# Fitting a nanobody to an Arcicella phosphatase

Let's begin with an arginine. It sits in a helix of our target, a protein-tyrosine-phosphatase from Arcicella, and hydrogen-bonds to the backbone of our nanobody's CDR3 loop. Elsewhere the site offers histidines, acidic loops and hydrophobic side chains.

Here is the target: MFSFFQKKRDKNNPLFSNIHTDVHSHLIPGVDDGSPDMETSLQFLKALNNLGFKKIITTPHVMTDFYPNTSKDLIEKYNTLKERLVLENIDIDLQLGAEYFLDENFEHLIKNDDLLTFGDNHILIEMSFIEPYRELHQVLFNLISKGYKPILAHPERYPYFVNKLNKLDNIKDMGCAFQVNVLSLTNYYGKVVNKLAMQLFANNMVEFIGTDLHHNRHLSAIQNFPANMQKLVEKTKNLNNTL

And here is the starting nanobody: QVQLVESGGGPVEAGGSLRLSCAASGRILGRPLFAWFRQAPGKEREFLSVLEWGSRSTSIADSVKGRFTMSRDPAKITVYLQMNGLKPEDTAVYYCAAMGADNYFGYRSPEGYDDWGQGTQVTVSS

Predicted structure:
């Protein structure tokens, strides 16, 4: 039962203290498939802080018809969550972005400059699990032309990129950064996702690492993140601390 | 937990059409993918189609391409399978299934699906 045993964790260094900033999580209560309520959000934030994160950029879904969140509504709910952090004496820097699904409405949001950005004008985008967005290159061009810095979420999780590293390389050549999920460095999402994640690291294609935390099963797996993968993450020249 | 209830099955003559419905309820926010499978007597469950709720993107199995299409109605929280040109070989129990975002991205395999309906029988007479 080789997979049953994990390498020992370095007790003198909280798991993610060297990364400092988590980017990509779903902690705004009740707006998507992440945290369902305020108490769960606070529990997750306390747990992330205990893992060594000092800054959290939470990125609720924005997707036509399924997660029809507006910037105004997200900001209001984010402010309510921040007030509770103060009342609970939780010492964490919480920031708000969004995870934008690429669709026609997103193209409208670009035109109107109605985008929740983080860090140095970064924006997190995602695509369908079934097929890439047909106008991906035009969307990237439009974003970059307006001074946005696009980040493609979890490229290792799209089946259509398996054995297509050249397509991912083309996306990076257009100026898009990549965010890989920490659990993709384990078997949580399966061996195929793990293999592609490892290929992205081996080819120096990863700028950001994020938890993509939605629920307790994610949190449990993150808390048990293997020590050898912790060392890999610490050695990777990621840009998380610039956010 | 998502609950799925199929309807619209029944007997049909070869060459005919049926539309299956799958009404979803419960925590659908955690289920981006919905699929149709079928199981003929003595056979394993066969993937037919998948729909990504948010994007409306679909993928259809080669065996039914051109005859079957999948769609949704967001107001009724329902997915549909339109089946045209039915053949006796299409006789099976048809299942609706839903998959969460965590699951292995092999959406063509039944093992990745978290929730299943009870199934609806389609019987195509020659």
């Amino acid at each position: 039962m080789f997979s049953f045993f994990q390498k020992k964790r370095d007790k003198n260094n909280p798991l993610f203290s060297n990364i400092h900033t988590d980017v990509h999580s779903h902690l705004i209560p009740g707006v998507d498939d992440g945290s369902p309520d305020m108490e769960t959000s606070l529990q997750f934030l306390k747990a992330l802080n205990n893992l060594g994160f000092k800054k959290i950029i939470t990125t609720p879904h924005v997707m036509t018809d399924f997660y029809p969140n507006t910037s105004k509504d997200l900001i209001e709910k984010y402010n309510t969550l921040k007030e509770r952090l103060v009342l609970e004496n939780i010492d964490i820097d919480l920031q708000l972005g969004a995870e934008y699904f690429l669709d026609e409405n997103f193209e409208h949001l670009i035109k109107n400059d109605d985008l929740l950005t983080f860090g140095d004008n970064h924006i997190l985008i995602e695509m369908s699990f079934i097929e890439p967005y047909r106008e991906l290159h035009q969307v990237l061009f439009n974003l970059i032309s307006k001074g946005y810095k696009p980040i493609l979420a979890h490229p290792e999780r799209y089946p259509y990129f398996v054995n297509k590293l050249n397509k991912l390389d083309n996306i990076k050549d257009m100026g898009c950064a990549f965010q890989v999920n920490v659990l993709s460095l384990t078997n949580y999402y399966g061996k195929v996702v793990n293999k592609l994640a490892m290929q992205l690291f081996a080819n120096n294609m990863v700028e950001f690492i994020g938890t993509d935390l939605h629920h307790n099963r994610h949190l449990s797996a993150i808390q048990n993140f293997p020590a050898n993968m912790q060392k890999l993450v610490e050695k990777t020249k990621n840009l998380n601390n610039t956010l | 937990q998502v609950q799925l209830v199929e309807s619209g099955g029944g007997p049909v003559e070869a060459g005919g059409s049926l539309r299956l419905s799958c009404a979803a309820s419960g925590r659908i926010l955690g289920r981006p993918l919905f699929a149709w499978f079928r199981q003929a007597p003595g056979k394993e469950r066969e993937f037919l189609s998948v729909l990504e709720w948010g994007s409306r993107s679909t993928s259809i199995a080669d065996s039914v391409k051109g005859r079957f299409t999948m769609s949704r109605d967001p107001a009724k929280i329902t997915v549909y399978l339109q089946m045209n040109g039915l053949k006796p070989e299409d006789t099976a129990v048809y299942y609706c299934a839903a998959m969460g975002a965590d699951n292995y991205f092999g959406y063509r395999s039944p093992e990745g699906y978290d929730d299943w309906g009870q199934g609806t029988q389609v019987t195509v007479s020659s």

Every structure and outcome we discuss is a model's prediction, untested at the bench. Numbering runs sequentially along each chain, with no antibody scheme. We compare each mutant with the current lead, the best design up to that point.

## 1. Ser57 to Thr, Asp102 to Val

This pair is predicted to be damaging. In CDR3, Asp102 hydrogen-bonds to the target's Tyr188, His215 and His218; valine cannot, and only grazes the surface. In CDR2, threonine keeps its packing but loses serine's hydrogen bond to target Glu131. Contacts also shift in CDR1. The missing polar bonds probably matter, though we cannot separate the two substitutions.

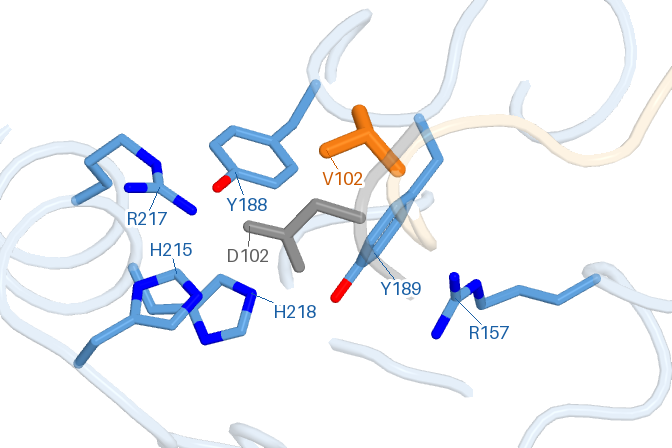
Asp102 to Val near target Tyr188, His215 and His218, with the old side chain gray, the new one orange and target residues blue. Each close-up shows one of several predicted models, with close polar atoms joined by dashes; a bond that most other predictions lack is treated as absent in the text.

## 2. Leu29 to Ile, Gly106 to Tyr

Together, these substitutions are predicted to be advantageous. Ile29, in CDR1, retains leucine's contacts with target Tyr67 and adds packing against target Asp32. In CDR3, where glycine has no lasting contact, Tyr106 rests on the target's Gly190 and hydrogen-bonds to the backbone of its Tyr189. Either addition could explain the gain, and we carry both forward.

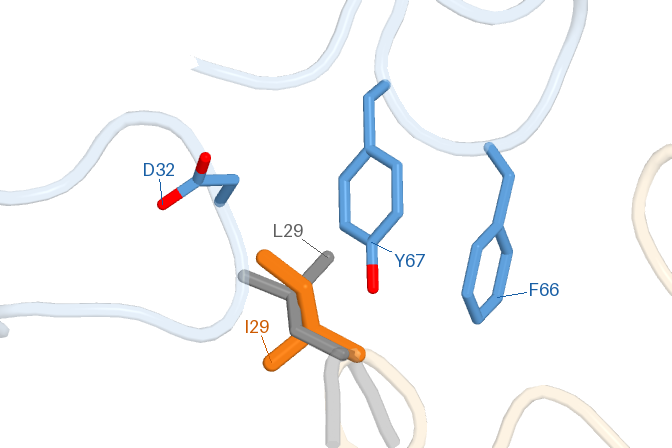
Leu29 to Ile, beside target Asp32, Phe66 and Tyr67.

## 3. Tyr104 to Met

This single CDR3 substitution is predicted to be advantageous. Tyrosine lies against the target's Phe129 and Arg157, and methionine keeps only Phe129. Meanwhile, the binder's Tyr106 gains packing and a hydrogen bond to the backbone at target Val192. Perhaps the slimmer, more flexible side chain lets the loop settle. Met104 joins the current lead.

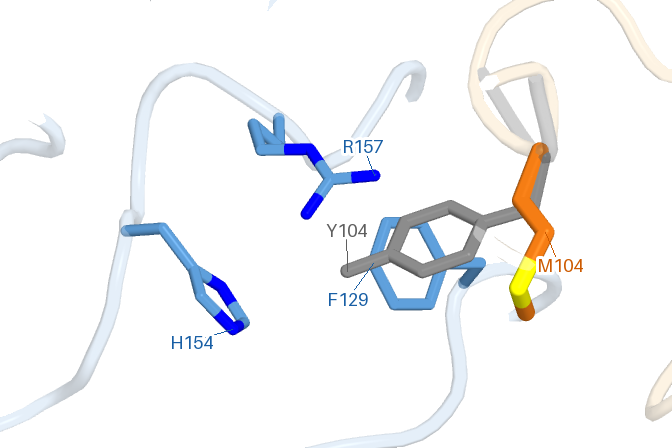
Tyr104 to Met, with target Phe129, His154 and Arg157.

## 4. Asp102 to Ser, Phe105 to Trp

We get a mutant predicted to be severely damaging. In the current lead, Asp102 has a salt bridge to target Arg217 alongside its hydrogen bonds; serine holds only target His215. Phe105, also in CDR3, nestles among the target's Arg157, Tyr158, Pro159, Val162, Val192 and Val193. Tryptophan keeps Val192 and Val193 but shifts toward target Tyr189 and Gly190, which the binder's Tyr106 loses. The larger ring may fit poorly, but either substitution could be responsible.

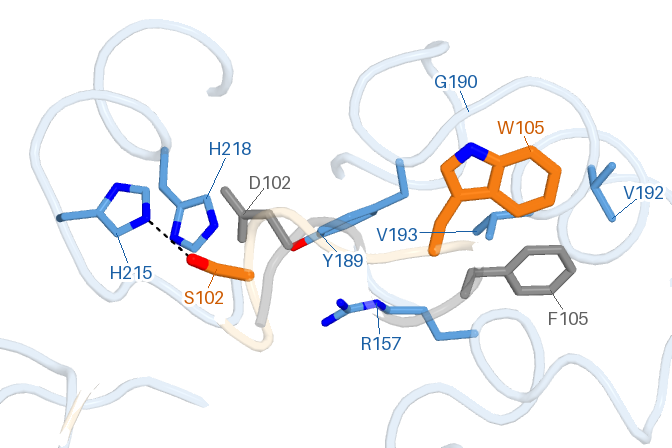
Phe105 to Trp and Asp102 to Ser, among target Arg157, Tyr189, Val192, Val193 and His215.

## 5. Leu33 to Met, Ser57 to Lys

The combination is predicted to be advantageous. In CDR1, leucine scarcely reaches target Ile130, whereas methionine packs against it. Lys57 replaces serine's hydrogen bond to target Glu131 with a salt bridge, and also lies along target Ser128. Longer reach and complementary charge plausibly suit this loop, though we cannot divide the credit. Both substitutions enter the current lead.

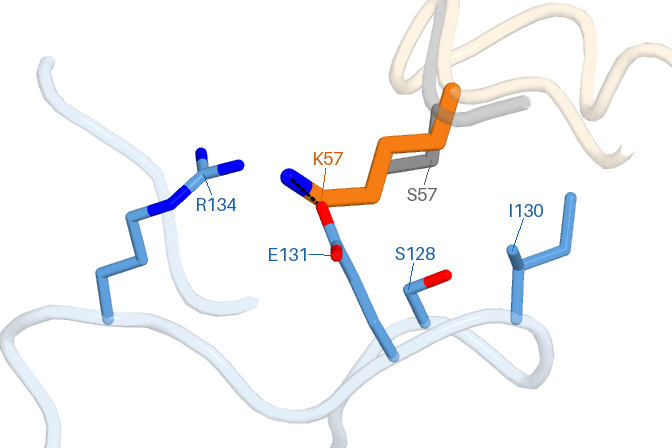
Ser57 to Lys, near target Ser128, Ile130, Glu131 and Arg134.

## 6. Arg27 to Tyr, Asp102 to Ser

Here the predicted effect is damaging. Position 27, in CDR1, only brushes target Asp33 with either side chain. Ser102 keeps hydrogen bonds to the target's Arg157 and His218, but gives up Tyr188, His215 and the Arg217 salt bridge. The lost carboxylate is the likelier cause, although removing a positive charge near an acidic loop might contribute.

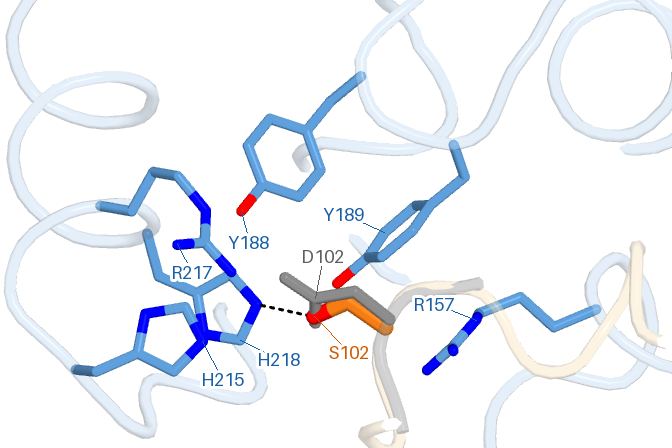
Asp102 to Ser, with target Arg157, Tyr188, His215, Arg217 and His218.

## 7. Ser55 to Tyr, Tyr107 to Gly

These two are predicted to be strongly damaging together. In CDR2, Tyr55 keeps serine's contact with target Phe101 and extends to target Ser128 and Glu131. But glycine in CDR3 removes Tyr107's packing on target Ile130, and the binder's Lys57 slips off both Ser128 and Ile130. Uncovering that hydrophobic side chain, or crowding the lysine, may outweigh the new contacts.

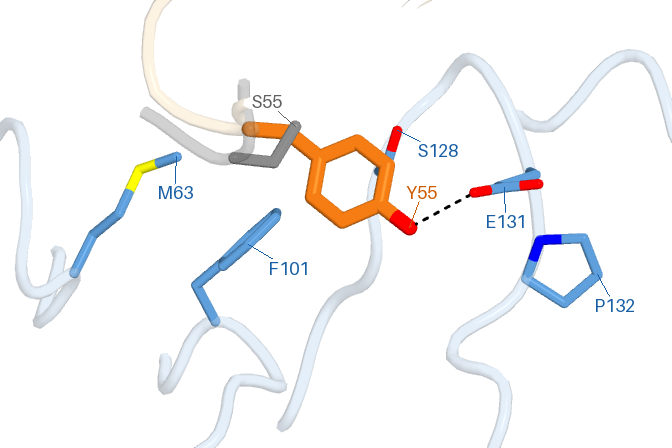
Ser55 to Tyr, beside target Phe101, Ser128 and Glu131.

## 8. Val50 to Tyr, Ser55 to Thr

This CDR2 pair is predicted to be severely damaging. The local contacts don't tell us why: tyrosine packs against target Ile130, which valine hardly reaches, and threonine stays on target Phe101. Elsewhere, the binder's Lys57 leaves target Ser128, framework Arg72 loses its salt bridge to target Asp65, and Asp102's backbone releases target Arg157. Added bulk may be nudging the whole nanobody out of place.

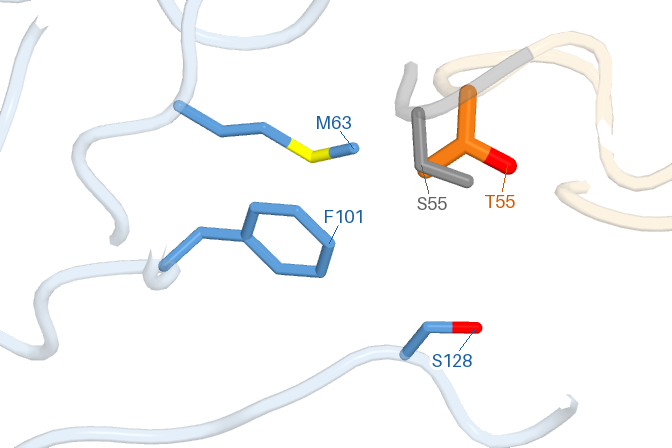
Ser55 to Thr, with target Met63, Phe101 and Ser128.

## 9. Asp102 to Ile

On its own, this substitution is predicted to be damaging. Isoleucine sits against the target's Tyr188, Tyr189 and Arg217, but aspartate's hydrogen bonds and salt bridge disappear, as does the bridge from binder Arg72 to target Asp65. This time we can assign the loss to position 102. Hydrophobic packing appears to be a poor replacement for charge in this polar pocket.

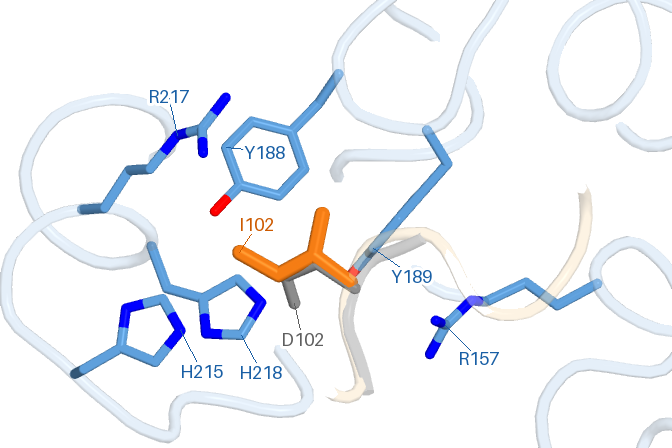
Asp102 to Ile, among target Tyr188, Tyr189, His215, Arg217 and His218.

## 10. Gly30 to Asn

The substitution is predicted to be tolerated, with essentially no change. Glycine and asparagine alike merely skim target Asp33, so this CDR1 position seems to have room for a side chain but little use for this one. We keep the current lead.

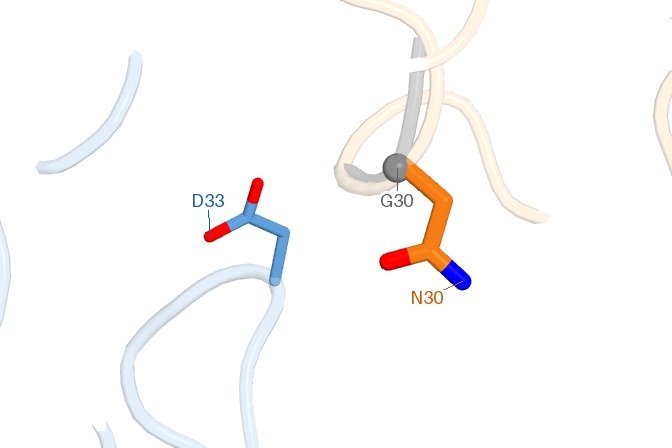
Gly30 to Asn, next to target Asp33.

## 11. Asp102 to Ser, Phe105 to Pro

A strongly damaging effect is predicted for this pair. Ser102 is left touching target His215, without aspartate's polar bonds. Proline abandons phenylalanine's largely hydrophobic patch and contacts only target Tyr189, which loses its hydrogen bond from the binder's Tyr106. Proline is small and restricts the backbone, so we may be weakening two CDR3 anchors at once.

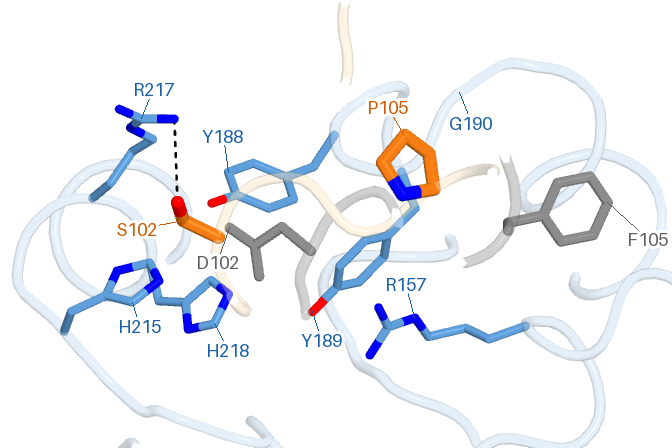
Asp102 to Ser and Phe105 to Pro, near target Arg157, Tyr188, Tyr189 and His215.

## 12. Arg31 to Leu, Ser59 to Leu

The two leucines are predicted to be tolerated, leaving us about level. In CDR1, position 31 remains at the fringe of target Phe66. In CDR2, Leu59 packs against target Ile130, which serine only brushes. However, the binder's Ile29 loses its hold on target Asp32 and Tyr67. Gain and loss may cancel, and neither substitution is kept.

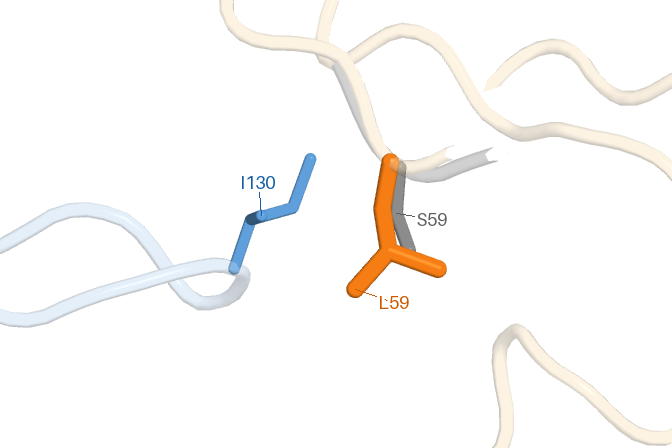
Ser59 to Leu, beside target Ile130.

## 13. Met33 to Ala, Glu52 to Ile

This combination is predicted to be severely damaging. In the current lead, both residues lean on target Ile130, and Glu52, in CDR2, hydrogen-bonds to the target's Ser128 and the backbone of its Phe129. The mutant cannot be placed reliably on the target, so we have no new contacts to inspect. We can only infer that alanine's short reach, isoleucine's lack of a polar group, or both, undermine the fit.

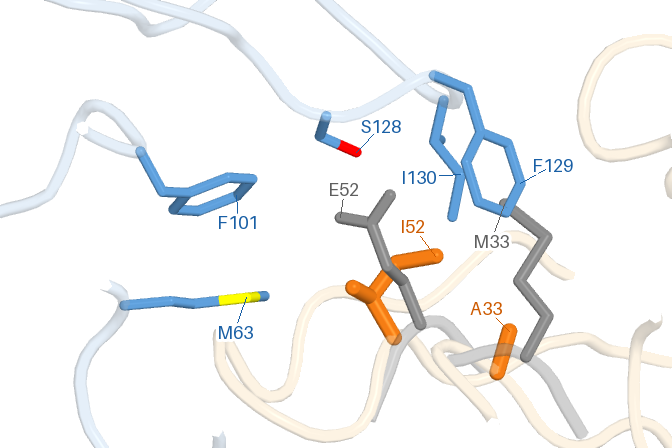
Glu52 to Ile and Met33 to Ala, with target Ser128, Phe129 and Ile130.

## 14. Met104 to Leu, Tyr107 to Arg

These CDR3 substitutions are jointly predicted to be damaging. Leucine, like methionine, rests on target Phe129, while Arg107 trades target Ile130 for Pro159. The binder also loses Pro32's packing on target Phe66, along with hydrogen bonds from Asp102 to target Arg157 and from Tyr106 to target Val192. As in mutant 7, taking the ring off Ile130 is a plausible cost, but neither mutant isolates it.

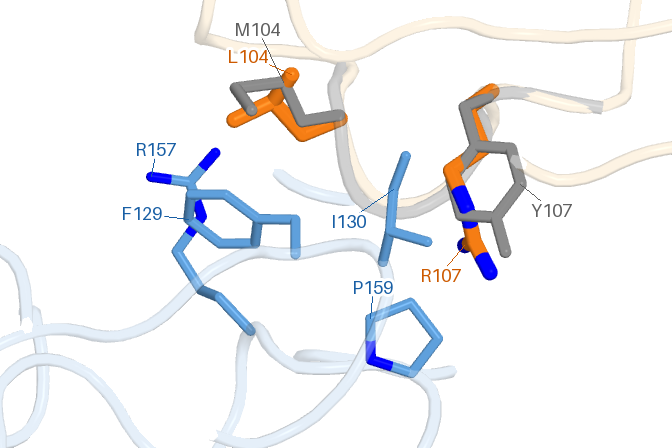
Tyr107 to Arg and Met104 to Leu, among target Phe129, Ile130, Arg157 and Pro159.

## What this target wants

Our best design overall is mutant 5, which carries Leu29 to Ile, Leu33 to Met, Ser57 to Lys, Tyr104 to Met and Gly106 to Tyr. Relative to the start, that set is predicted to be highly advantageous, and the interface is modelled with confidence.

Here is its sequence: QVQLVESGGGPVEAGGSLRLSCAASGRIIGRPMFAWFRQAPGKEREFLSVLEWGSRKTSIADSVKGRFTMSRDPAKITVYLQMNGLKPEDTAVYYCAAMGADNMFYYRSPEGYDDWGQGTQVTVSS

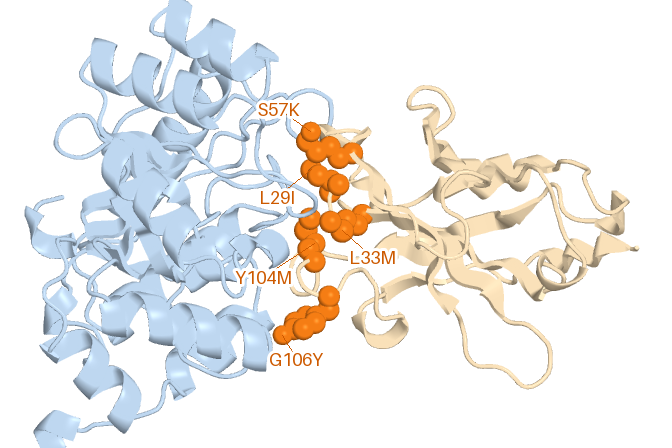
The final complex, with the target pale blue, the binder pale orange and side chains that differ from the start as orange spheres.

So what do the predictions favor? In CDR3, they favor aspartate at 102, facing the target's Tyr188, His215, Arg217 and His218, and phenylalanine at 105, on the patch around target Pro159 and Val192. Flexible methionine is preferred to tyrosine at 104, and a tyrosine at 106 reaches the target's backbone.

Around target Ile130, they favor hydrophobic cover from Met33 and Tyr107, bordered by polar partners: Glu52 for target Ser128 and Lys57 for target Glu131. The binder's Ile29, Pro32 and Trp53 cover the target's Phe66 and Tyr67 between them, while Arg56 and Arg72 pair with target Asp65.

The predictions argue against removing the acid at 102. With less certainty, because those substitutions come in pairs, they also discourage resizing the ring at 105, adding bulk at 50 and 55, and giving up Met33, Glu52 or Tyr107. They favor new contacts that leave these existing ones in place.